# Fitting a Minibinder to a Phosphate Transporter Protein

Our target is a phosphate ABC transporter substrate-binding protein from Gammaproteobacteria: MKNNTAKKLCKQATSFIALLVVSSVSSSYALSASDQYAIISFNPDLEPLSVSKAKKLYRGKTKKLQGNKIELSDWPEGAAVRKDFYQELLGKTVAQMNAHWASLSFSGKARPPKVVGNNAISVIEWLDDDKSRIGYVPLEEVPSNANVIYVVGSEK

We start from this 69-residue minibinder: NDFADMTAEEMRQMIAMLDRNSKVLERDYEKLSRDAEKKENRRKLRVIAGRLRDNAQIKKVLREELAAQ

Predicted structure:
Amino acid sequence: MKNNTAKKLCKQATSFIALLVVSSVSSSYALSASDQYAIISFNPDLEPLSVSKAKKLYRGKTKKLQGNKIELSDWPEGAAVRKDFYQELLGKTVAQMNAHWASLSFSGKARPPKVVGNNAISVIEWLDDDKSRIGYVPLEEVPSNANVIYVVGSEK
Amino acid sequence: NDFADMTAEEMRQMIAMLDRNSKVLERDYEKLSRDAEKKENRRKLRVIAGRLRDNAQIKKVLREELAAQ
Repeated sequence: MKNNTAKKLCKQATSFIALLVVSSVSSSYALSASDQYAIISFNPDLEPLSVSKAKKLYRGKTKKLQGNKIELSDWPEGAAVRKDFYQELLGKTVAQMNAHWASLSFSGKARPPKVVGNNAISVIEWLDDDKSRIGYVPLEEVPSNANVIYVVGSEK
Repeated sequence: NDFADMTAEEMRQMIAMLDRNSKVLERDYEKLSRDAEKKENRRKLRVIAGRLRDNAQIKKVLREELAAQ
């Protein structure tokens, strides 16, 4: 039931919560799940992206970041992570993005991102193997040694 | 272990509080991300991203504890 990780994280949350001691609004009863996603890299030198650059990246318009070639990953077509990520970042369905990537590939302008796995552990392992690799995972799955270059969030 | 003595209601209340804090941080993140060419804004974006990740991880642990009860 108990573990040291939960205790350590709780102490950190208490410190931040104390700074935000504002009024107890009724939202304390909401179990709303804000599913957030992080675009990550294991290149520590990459700077945070602007919203326009993050969108450009996953539209296939970016060949380099800060002079470095990049390799994008994606999740399988059926994955909820992929559906939510494209909806929140680009306002597009998976079908629309599939058509977009196919068009770029057919015209030789870009290749679709590589599908590397169906879980965060596999995606993170692939990203960690090469600093040129960029992908996205649920925010709660990001390891401490990964560089978060953009946060995509949705309020639900 | 701080979570060992929390009731399910206390855990739900902490999740709700973290959600409220994360919503404020998300708003700040979106505003700053529109002008990330400024070095100061990139530094703030890194700090906010870290806080959002920490909140998400704490909420995950709390949800797992609730599901185990």

The site is a run of nonpolar strand residues, Val148 to Val152, with acidic residues around it. The binder's first helix meets target Gln36, Val51, Tyr150 and Val151. Its second runs from target Glu47 and Pro48, across Val148, to Leu139 through Val142.

Every structure and binding effect here is computed, and none has been checked by experiment. We compare each variant with the parent sequence, meaning the best design so far.

## The periphery and the second helix

We begin with D2N, K23R and V61A. Binder Asp2 grazes target Lys11, Lys23 grazes target Glu155, and Val61 has no lasting partner. The variant is a poorer predicted binder. The binder shifts, Arg23 still brushes Glu155, and the other two make no stable contact, which hardly explains the loss.

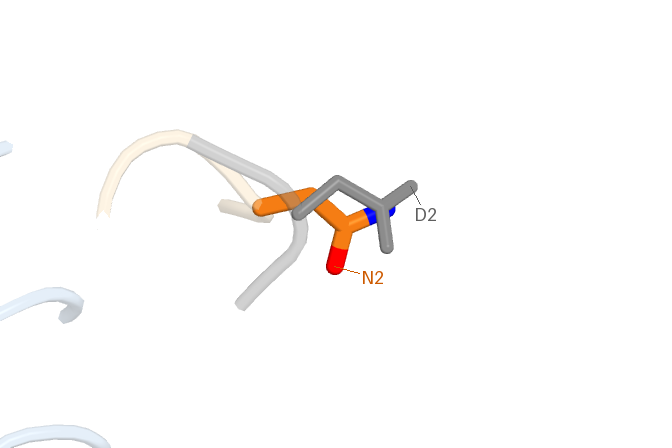
D2N, with the old binder overlaid on the new pose and no target residue near enough to draw; close-ups show old side chains gray, new ones orange and target residues blue. The close-ups each come from a single predicted structure, whose polar contacts are dashed; the description keeps to bonds found in a majority of the models.

Next come D2Q, L52H and I58K. Binder Asp2 grazes target Lys11, Leu52 lightly touches target Gln36, Leu139 and Val151, and Ile58 has no regular contact. The predicted effect is strongly negative, and the binder cannot be reliably placed. Polar histidine may suit those nonpolar neighbors badly, though we cannot separate the three changes.

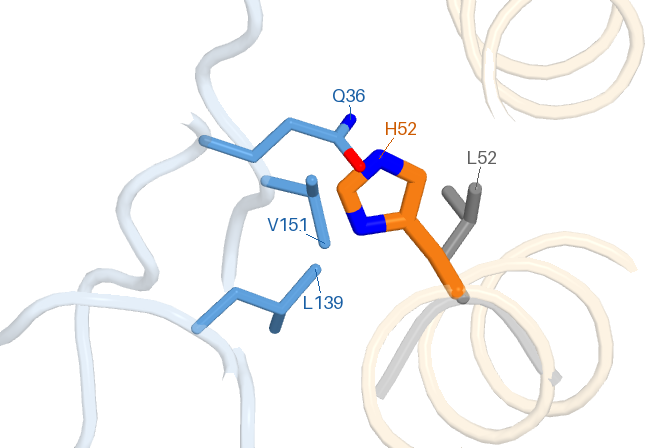
L52H, overlaid on the earlier pose, near target Gln36, Leu139 and Val151.

Now take A4E, M14K and I58T. Of the old residues, only Met14 reaches the target, skimming Cys10. This is a better predicted binder, and it becomes the parent sequence. The pose moves, yet none of the new side chains holds a contact, so the interface offers no direct explanation. Perhaps a more polar exterior helps.

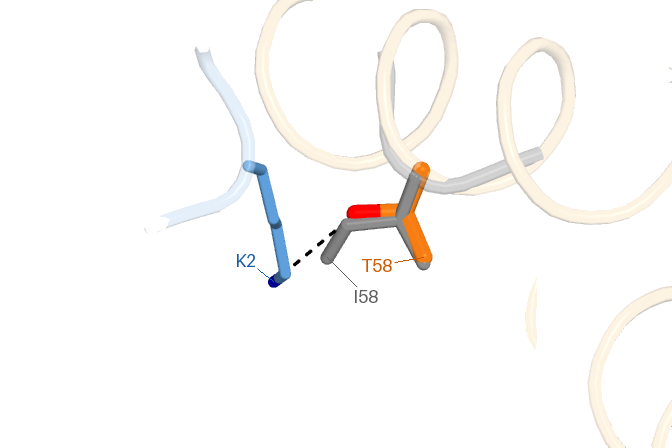
I58T near target Lys2, with the old binder overlaid on the new pose.

Consider R53E, A56V and E64H. Binder Arg53 lies against target Leu139 and Val142, Ala56 against target Leu139 and Glu140, and Glu64 just reaches target Thr5. We get a much poorer predicted binder, with no dependable pose. One plausible cause is the charge reversal at 53, close to the target's Glu140 and Glu141.

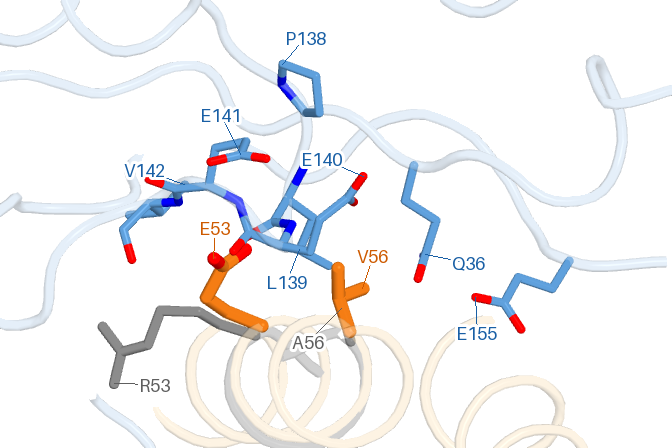
R53E and A56V, overlaid on the earlier pose, beside target Pro138 through Val142.

With D2V, A56K and V61F, we again replace the alanine against target Leu139 and Glu140. Binder Asp2 now has no partner, and Val61 grazes target Thr5. The predicted effect is neutral, so the parent sequence stays. Lys56 keeps alanine's contacts, reaches target Gln36, and forms salt bridges with target Asp35 and Glu155. The cost of pulling water off those charges may offset their attraction.

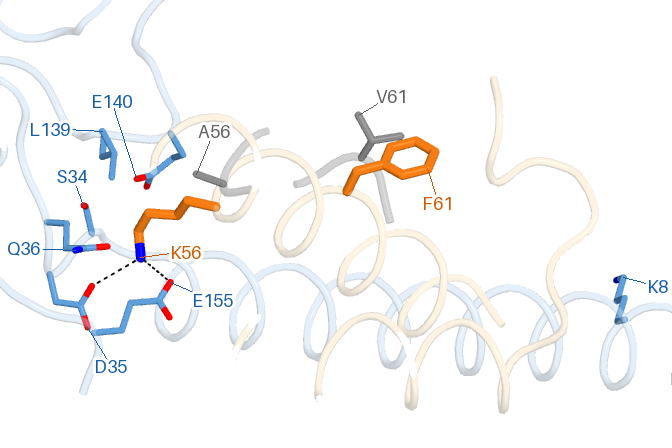
A56K and V61F with target Asp35, Gln36, Leu139, Glu140 and Glu155.

## The strand and its acidic flanks

Next we have K23A, Y29F and L52I. Binder Tyr29 rests on target Tyr150 and Val151 and hydrogen-bonds to the Val151 backbone. Binder Lys23 skims target Glu155 and Lys156, while Leu52 skims target Gln36, Leu139 and Val151. The predicted effect is strongly negative.

Phe29 keeps the packing but, having no hydroxyl, loses the hydrogen bond. Ile52 settles against target Leu139 and Val151, and binder Arg46 loses its salt bridge to target Glu47. Either the missing hydroxyl or the altered branching at 52 could contribute.

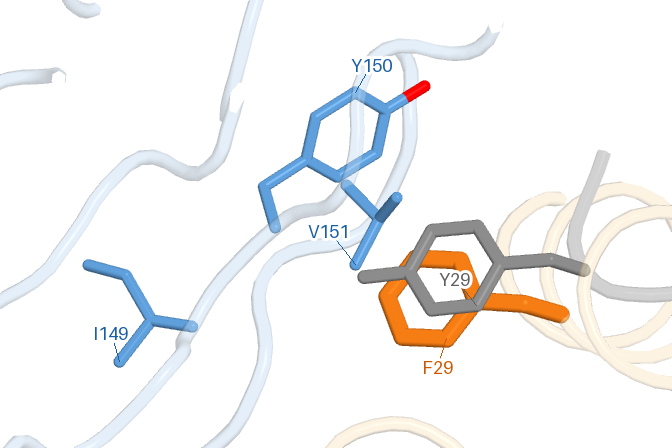
Y29F beside target Ile149, Tyr150 and Val151.

E26Q, E30N and S33A all lie on the first helix. Binder Glu26 touches target Ser154 and hydrogen-bonds to target Gln36 and the Glu155 backbone. Binder Glu30 has no stable partner, and Ser33 bonds backbone to backbone with target Val51. The predicted effect is positive, and we carry all three into the parent sequence.

Gln26 keeps the Gln36 bond and meets target Gly153, Asn30 hydrogen-bonds to Glu155, and Ala33 retains the backbone bond. In the adjusted pose, binder Lys59 pairs with target Asp35, though binder Asp19 also nears that acid. Shedding negative charge near Glu155 plausibly helps, but the credit belongs to the set.

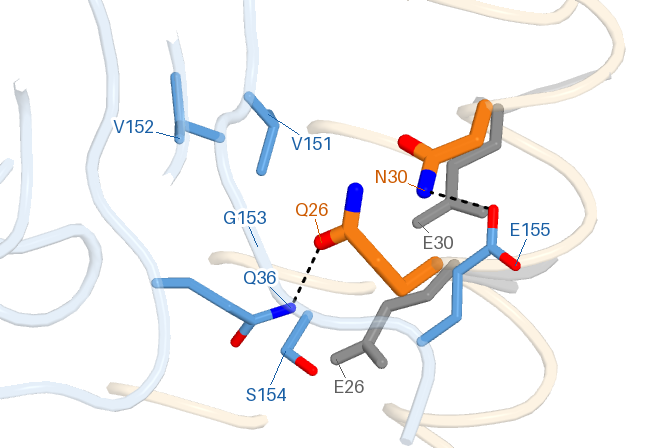
E26Q and E30N with target Gln36 and Val151 through Glu155.

What about D28E, R53K and K60F? Binder Asp28 has no lasting contact, Arg53 leans on target Leu139 and Val142, and Lys60 touches target Glu140 while pairing with Glu141. Predicted binding is about the same, and we keep the parent sequence. Lys53 and Phe60 preserve the packing, so the lost salt bridge at 60 looks dispensable.

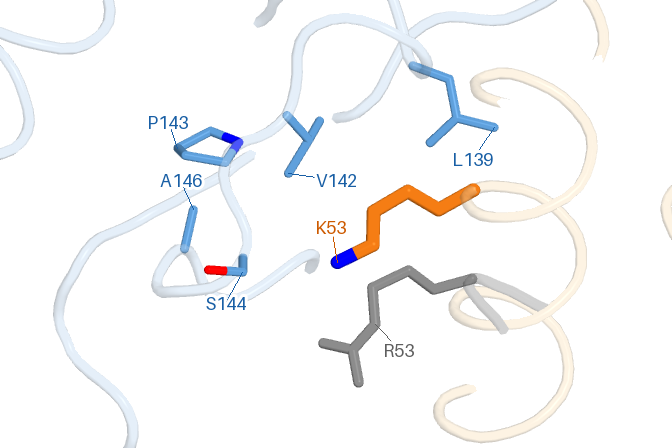
R53K among target Leu139, Val142, Pro143, Ser144 and Ala146.

We turn to R34S, R42E and K59P. Binder Arg34 brushes target Val51, Arg42 lies over target Glu47 and Pro48 with a salt bridge to the former, and Lys59 pairs with target Asp35. The result is a far poorer predicted binder. Glu42 now faces a like charge, and the salt bridges from binder positions 42, 46 and 59 disappear. Repulsion is one likely cause; another is proline, which tends to break helices.

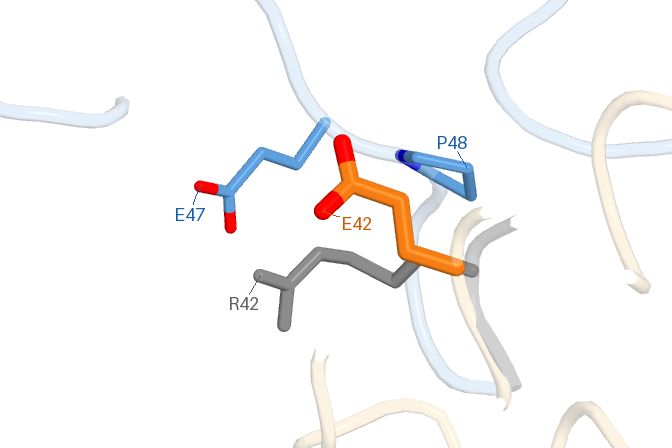
R42E beside target Glu47 and Pro48, with the old binder overlaid on the new pose.

Y29D, A56M and K60R replace the tyrosine on target Tyr150 and Val151, the alanine on target Leu139 and Glu140, and the lysine paired with target Glu141. The predicted effect is large and negative, leaving no trustworthy pose. Since positions 56 and 60 accept other large side chains, suspicion falls on trading an aromatic ring for a short, charged aspartate.

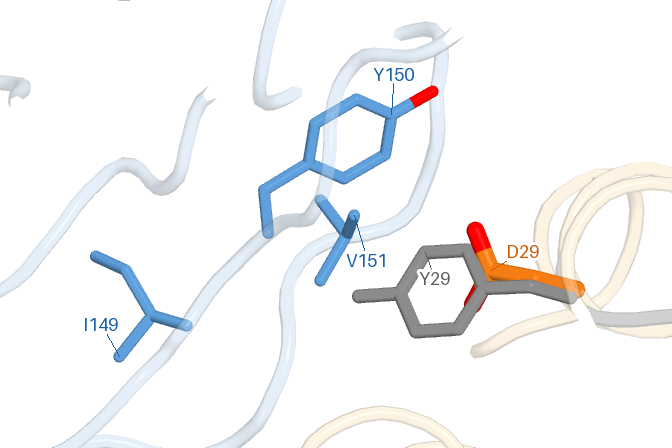
Y29D, overlaid on the earlier pose, beside target Ile149, Tyr150 and Val151.

## The target's tail and the Glu47 loop

Now try Q26T, R27H and R53F. Binder Gln26 contacts target Gln36 and Gly153, Arg27 rests on target Glu155, and Arg53 on target Leu139 and Val142. This variant is a poorer predicted binder. Thr26 keeps only the Gln36 bond, Phe53 keeps only Val142, and binder His27 and Asn30 both let go of Glu155. A looser hold on the tail may matter, as may the loss of two positive charges.

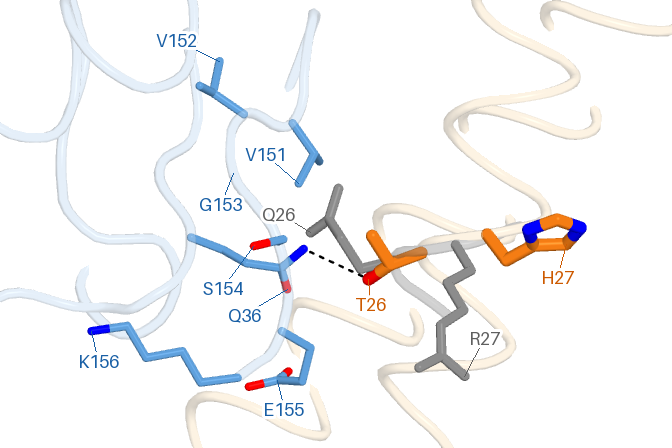
Q26T and R27H with target Gln36 and Val151 through Lys156.

Q26F, R42A and R46K change that same glutamine and both arginines that engage target Glu47 and Pro48. The predicted effect is neutral, and nothing is carried forward. Phe26 trades the Gln36 hydrogen bond for packing along target Val151 through Glu155. Ala42 touches only Pro48, while Lys46 maintains a bridge to Glu47. One bridge may suffice, or the new packing may compensate.

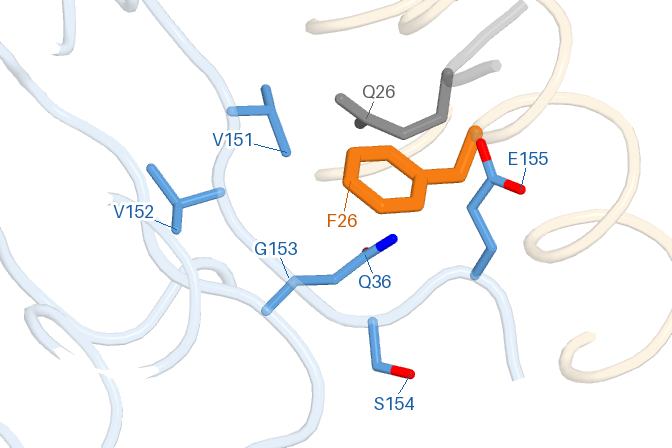
Q26F with target Gln36 and Val151 through Glu155.

In N30T, R34E and D35N, the old Asn30 hydrogen-bonds to target Glu155, Arg34 grazes target Val51, and the binder's own Asp35 has no steady partner. We get an equivalent predicted binder, so the parent sequence stands. Thr30 keeps the hydrogen bond, while binder Gln26 leaves target Gln36 for Val152 and Glu155. Another small polar residue apparently serves at 30.

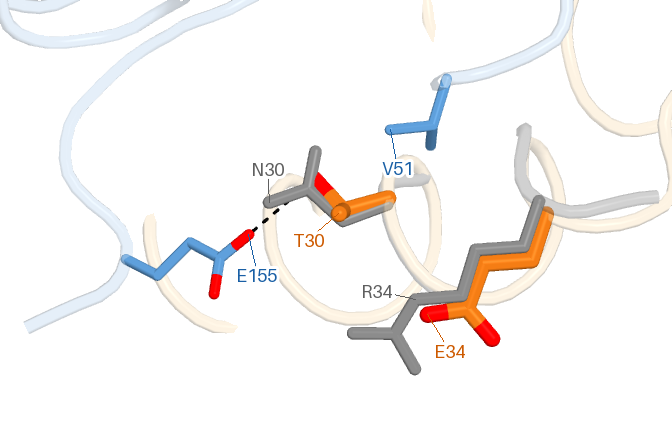
N30T and R34E near target Val51 and Glu155, with the old binder overlaid on the new pose.

Then we have S22T, R34E and R42K. Binder Ser22 and Arg34 skim target Gln36 and Val51 respectively, and Arg42 engages target Glu47 and Pro48. Predicted binding is essentially unchanged, and the parent sequence remains. Lys42 reproduces arginine's contacts, although binder Arg46 loses its salt bridge. Again, one positive partner for Glu47 may be enough.

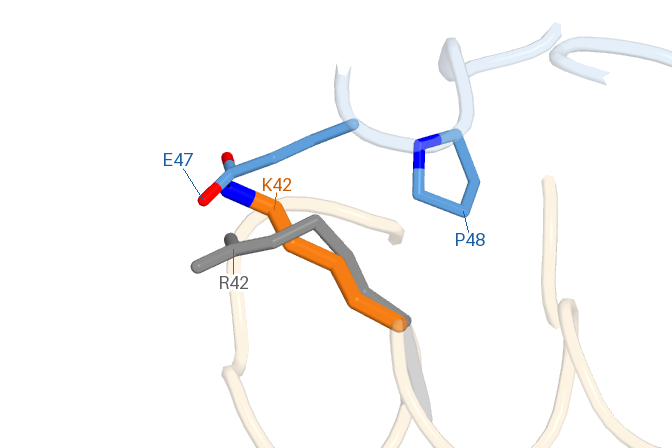
R42K beside target Glu47 and Pro48, with the old binder overlaid on the new pose.

## Around target Val51, Leu139 and Val151

Consider A33V, R46K and A56Y. Binder Ala33 shares a backbone bond with target Val51, Arg46 engages target Glu47 and Pro48, and Ala56 sits on target Leu139 and Glu140. The predicted effect is negative.

Those contacts survive, Val33 adds packing on target Ser50, Val51 and Tyr150, and Tyr56 hydrogen-bonds to target Gln36. But the binder moves, and its Arg53 leaves Leu139 while Asn30 stops packing against target Glu155. Added bulk may buy local contacts at the expense of overall fit.

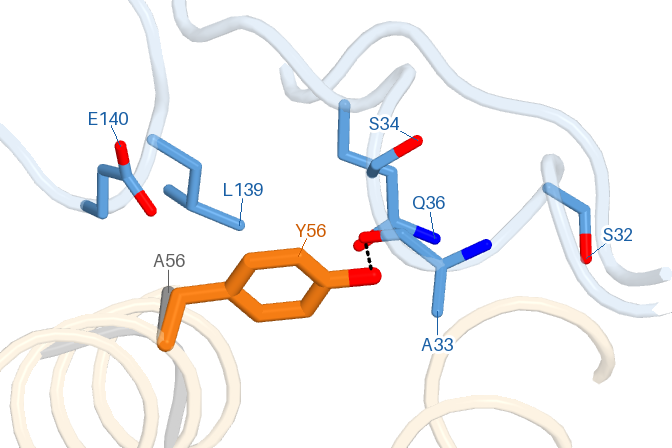
A56Y near target Gln36, Leu139 and Glu140, with the old binder overlaid on the new pose.

Q26M, R46K and K60W alter the binder's partners for target Gln36 and Gly153, Glu47 and Pro48, and Glu140 and Glu141, respectively. The predicted effect is neutral, leaving the parent sequence in place. Met26 lies on target Val151 and Gly153, Lys46 acts like the arginine, and Trp60 meets target Ala13, Ile17 and Glu140. New packing may balance the lost hydrogen bond and salt bridge.

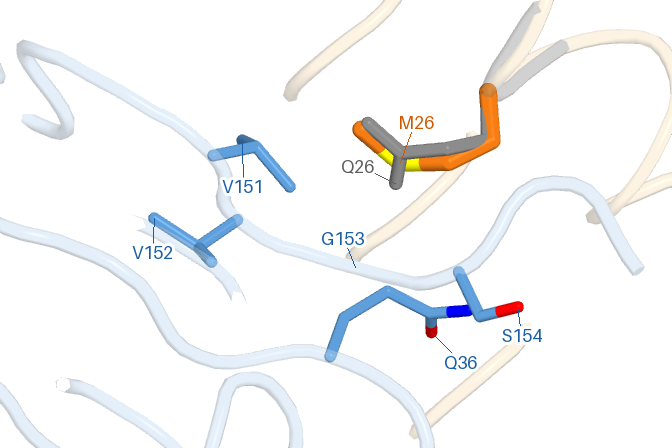
Q26M near target Gln36 and Val151 through Ser154, with the old binder overlaid on the new pose.

Next are A33L, E37L and A49I. Binder Ala33 bonds to the backbone of target Val51, Glu37 just reaches target Lys53, and Ala49 sits against target Val148. This is a much poorer predicted binder. Leu33 touches target Tyr150 but loses the backbone bond, and binder Tyr29 no longer rests on Tyr150. Ile49 spans target Val148 and Val151, while Leu37 finds no partner. Crowding where the alanines sat is a reasonable inference.

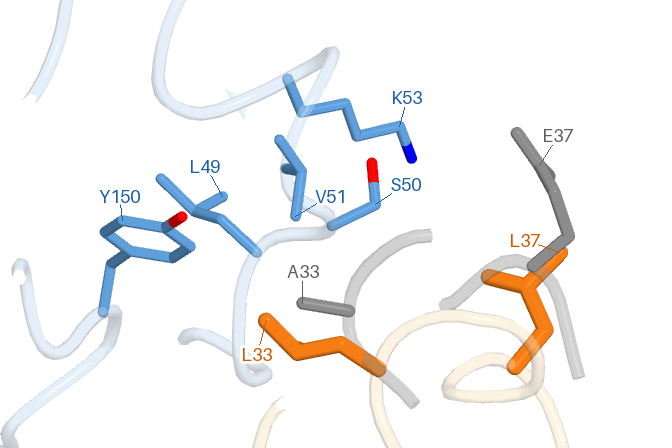
A33L and E37L with target Leu49, Ser50, Val51, Lys53 and Tyr150.

Now take Q26E, Y29H and L52V. Binder Gln26 meets target Gln36 and Gly153, Tyr29 holds target Tyr150 and Val151, and Leu52 skims target Gln36, Leu139 and Val151. The predicted effect is strongly negative.

His29 keeps tyrosine's packing partners and hydrogen bond, so those alone are no guarantee. Val52 rests on Leu139, Glu26 moves to target Ser154 and the Glu155 backbone, and binder Lys23 and Arg27 release the target's tail. The restored negative charge and the smaller side chains at 29 and 52 could each contribute.

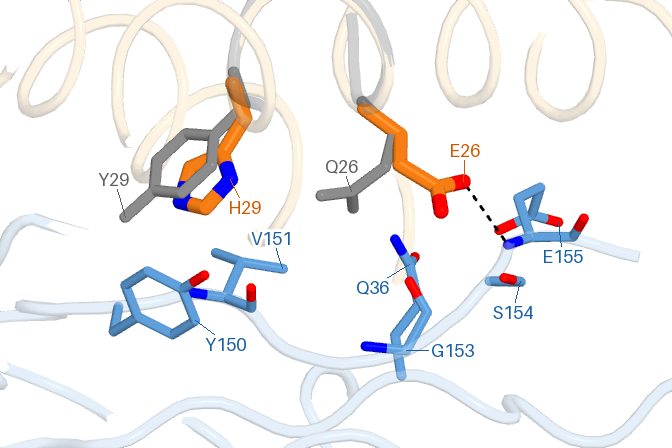
Q26E and Y29H near target Gln36, Tyr150, Val151 and Glu155, with the old binder overlaid on the new pose.

## The whole interface

The best predicted binder carries A4E, M14K, E26Q, E30N, S33A and I58T: NDFEDMTAEEMRQKIAMLDRNSKVLQRDYNKLARDAEKKENRRKLRVIAGRLRDNAQTKKVLREELAAQ

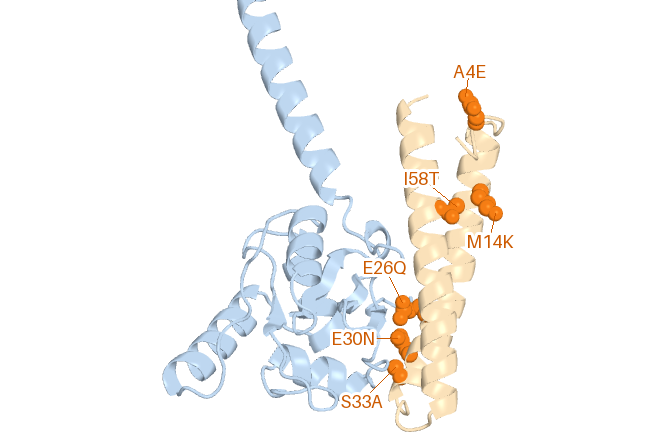
The final complex, with the target pale blue, the binder pale orange and side chains that differ from the start as orange spheres.

So what does this target want? At the center, the predictions favor keeping binder Tyr29 on target Tyr150 and Val151, with binder Leu52 nearby. Every variant changing either fares far worse, though always alongside other changes. They also favor small residues at binder positions 33 and 49, against target Val51 and Val148.

Toward the target's tail, they favor uncharged residues at binder 26 and 30, with a hydrogen-bonding side chain at 30 and Arg27 retained beside target Glu155. Along the second helix, they favor a positive charge at 42 or 46 for target Glu47, and arginine or lysine at 53, lying on target Leu139 and Val142. Binder position 56 accepts alanine or lysine, and 60 accepts lysine or a large aromatic.

The predictions argue against acids at binder 29, 42 and 53, proline within the second helix, and extra bulk at 33 and 49, even when that bulk makes new contacts.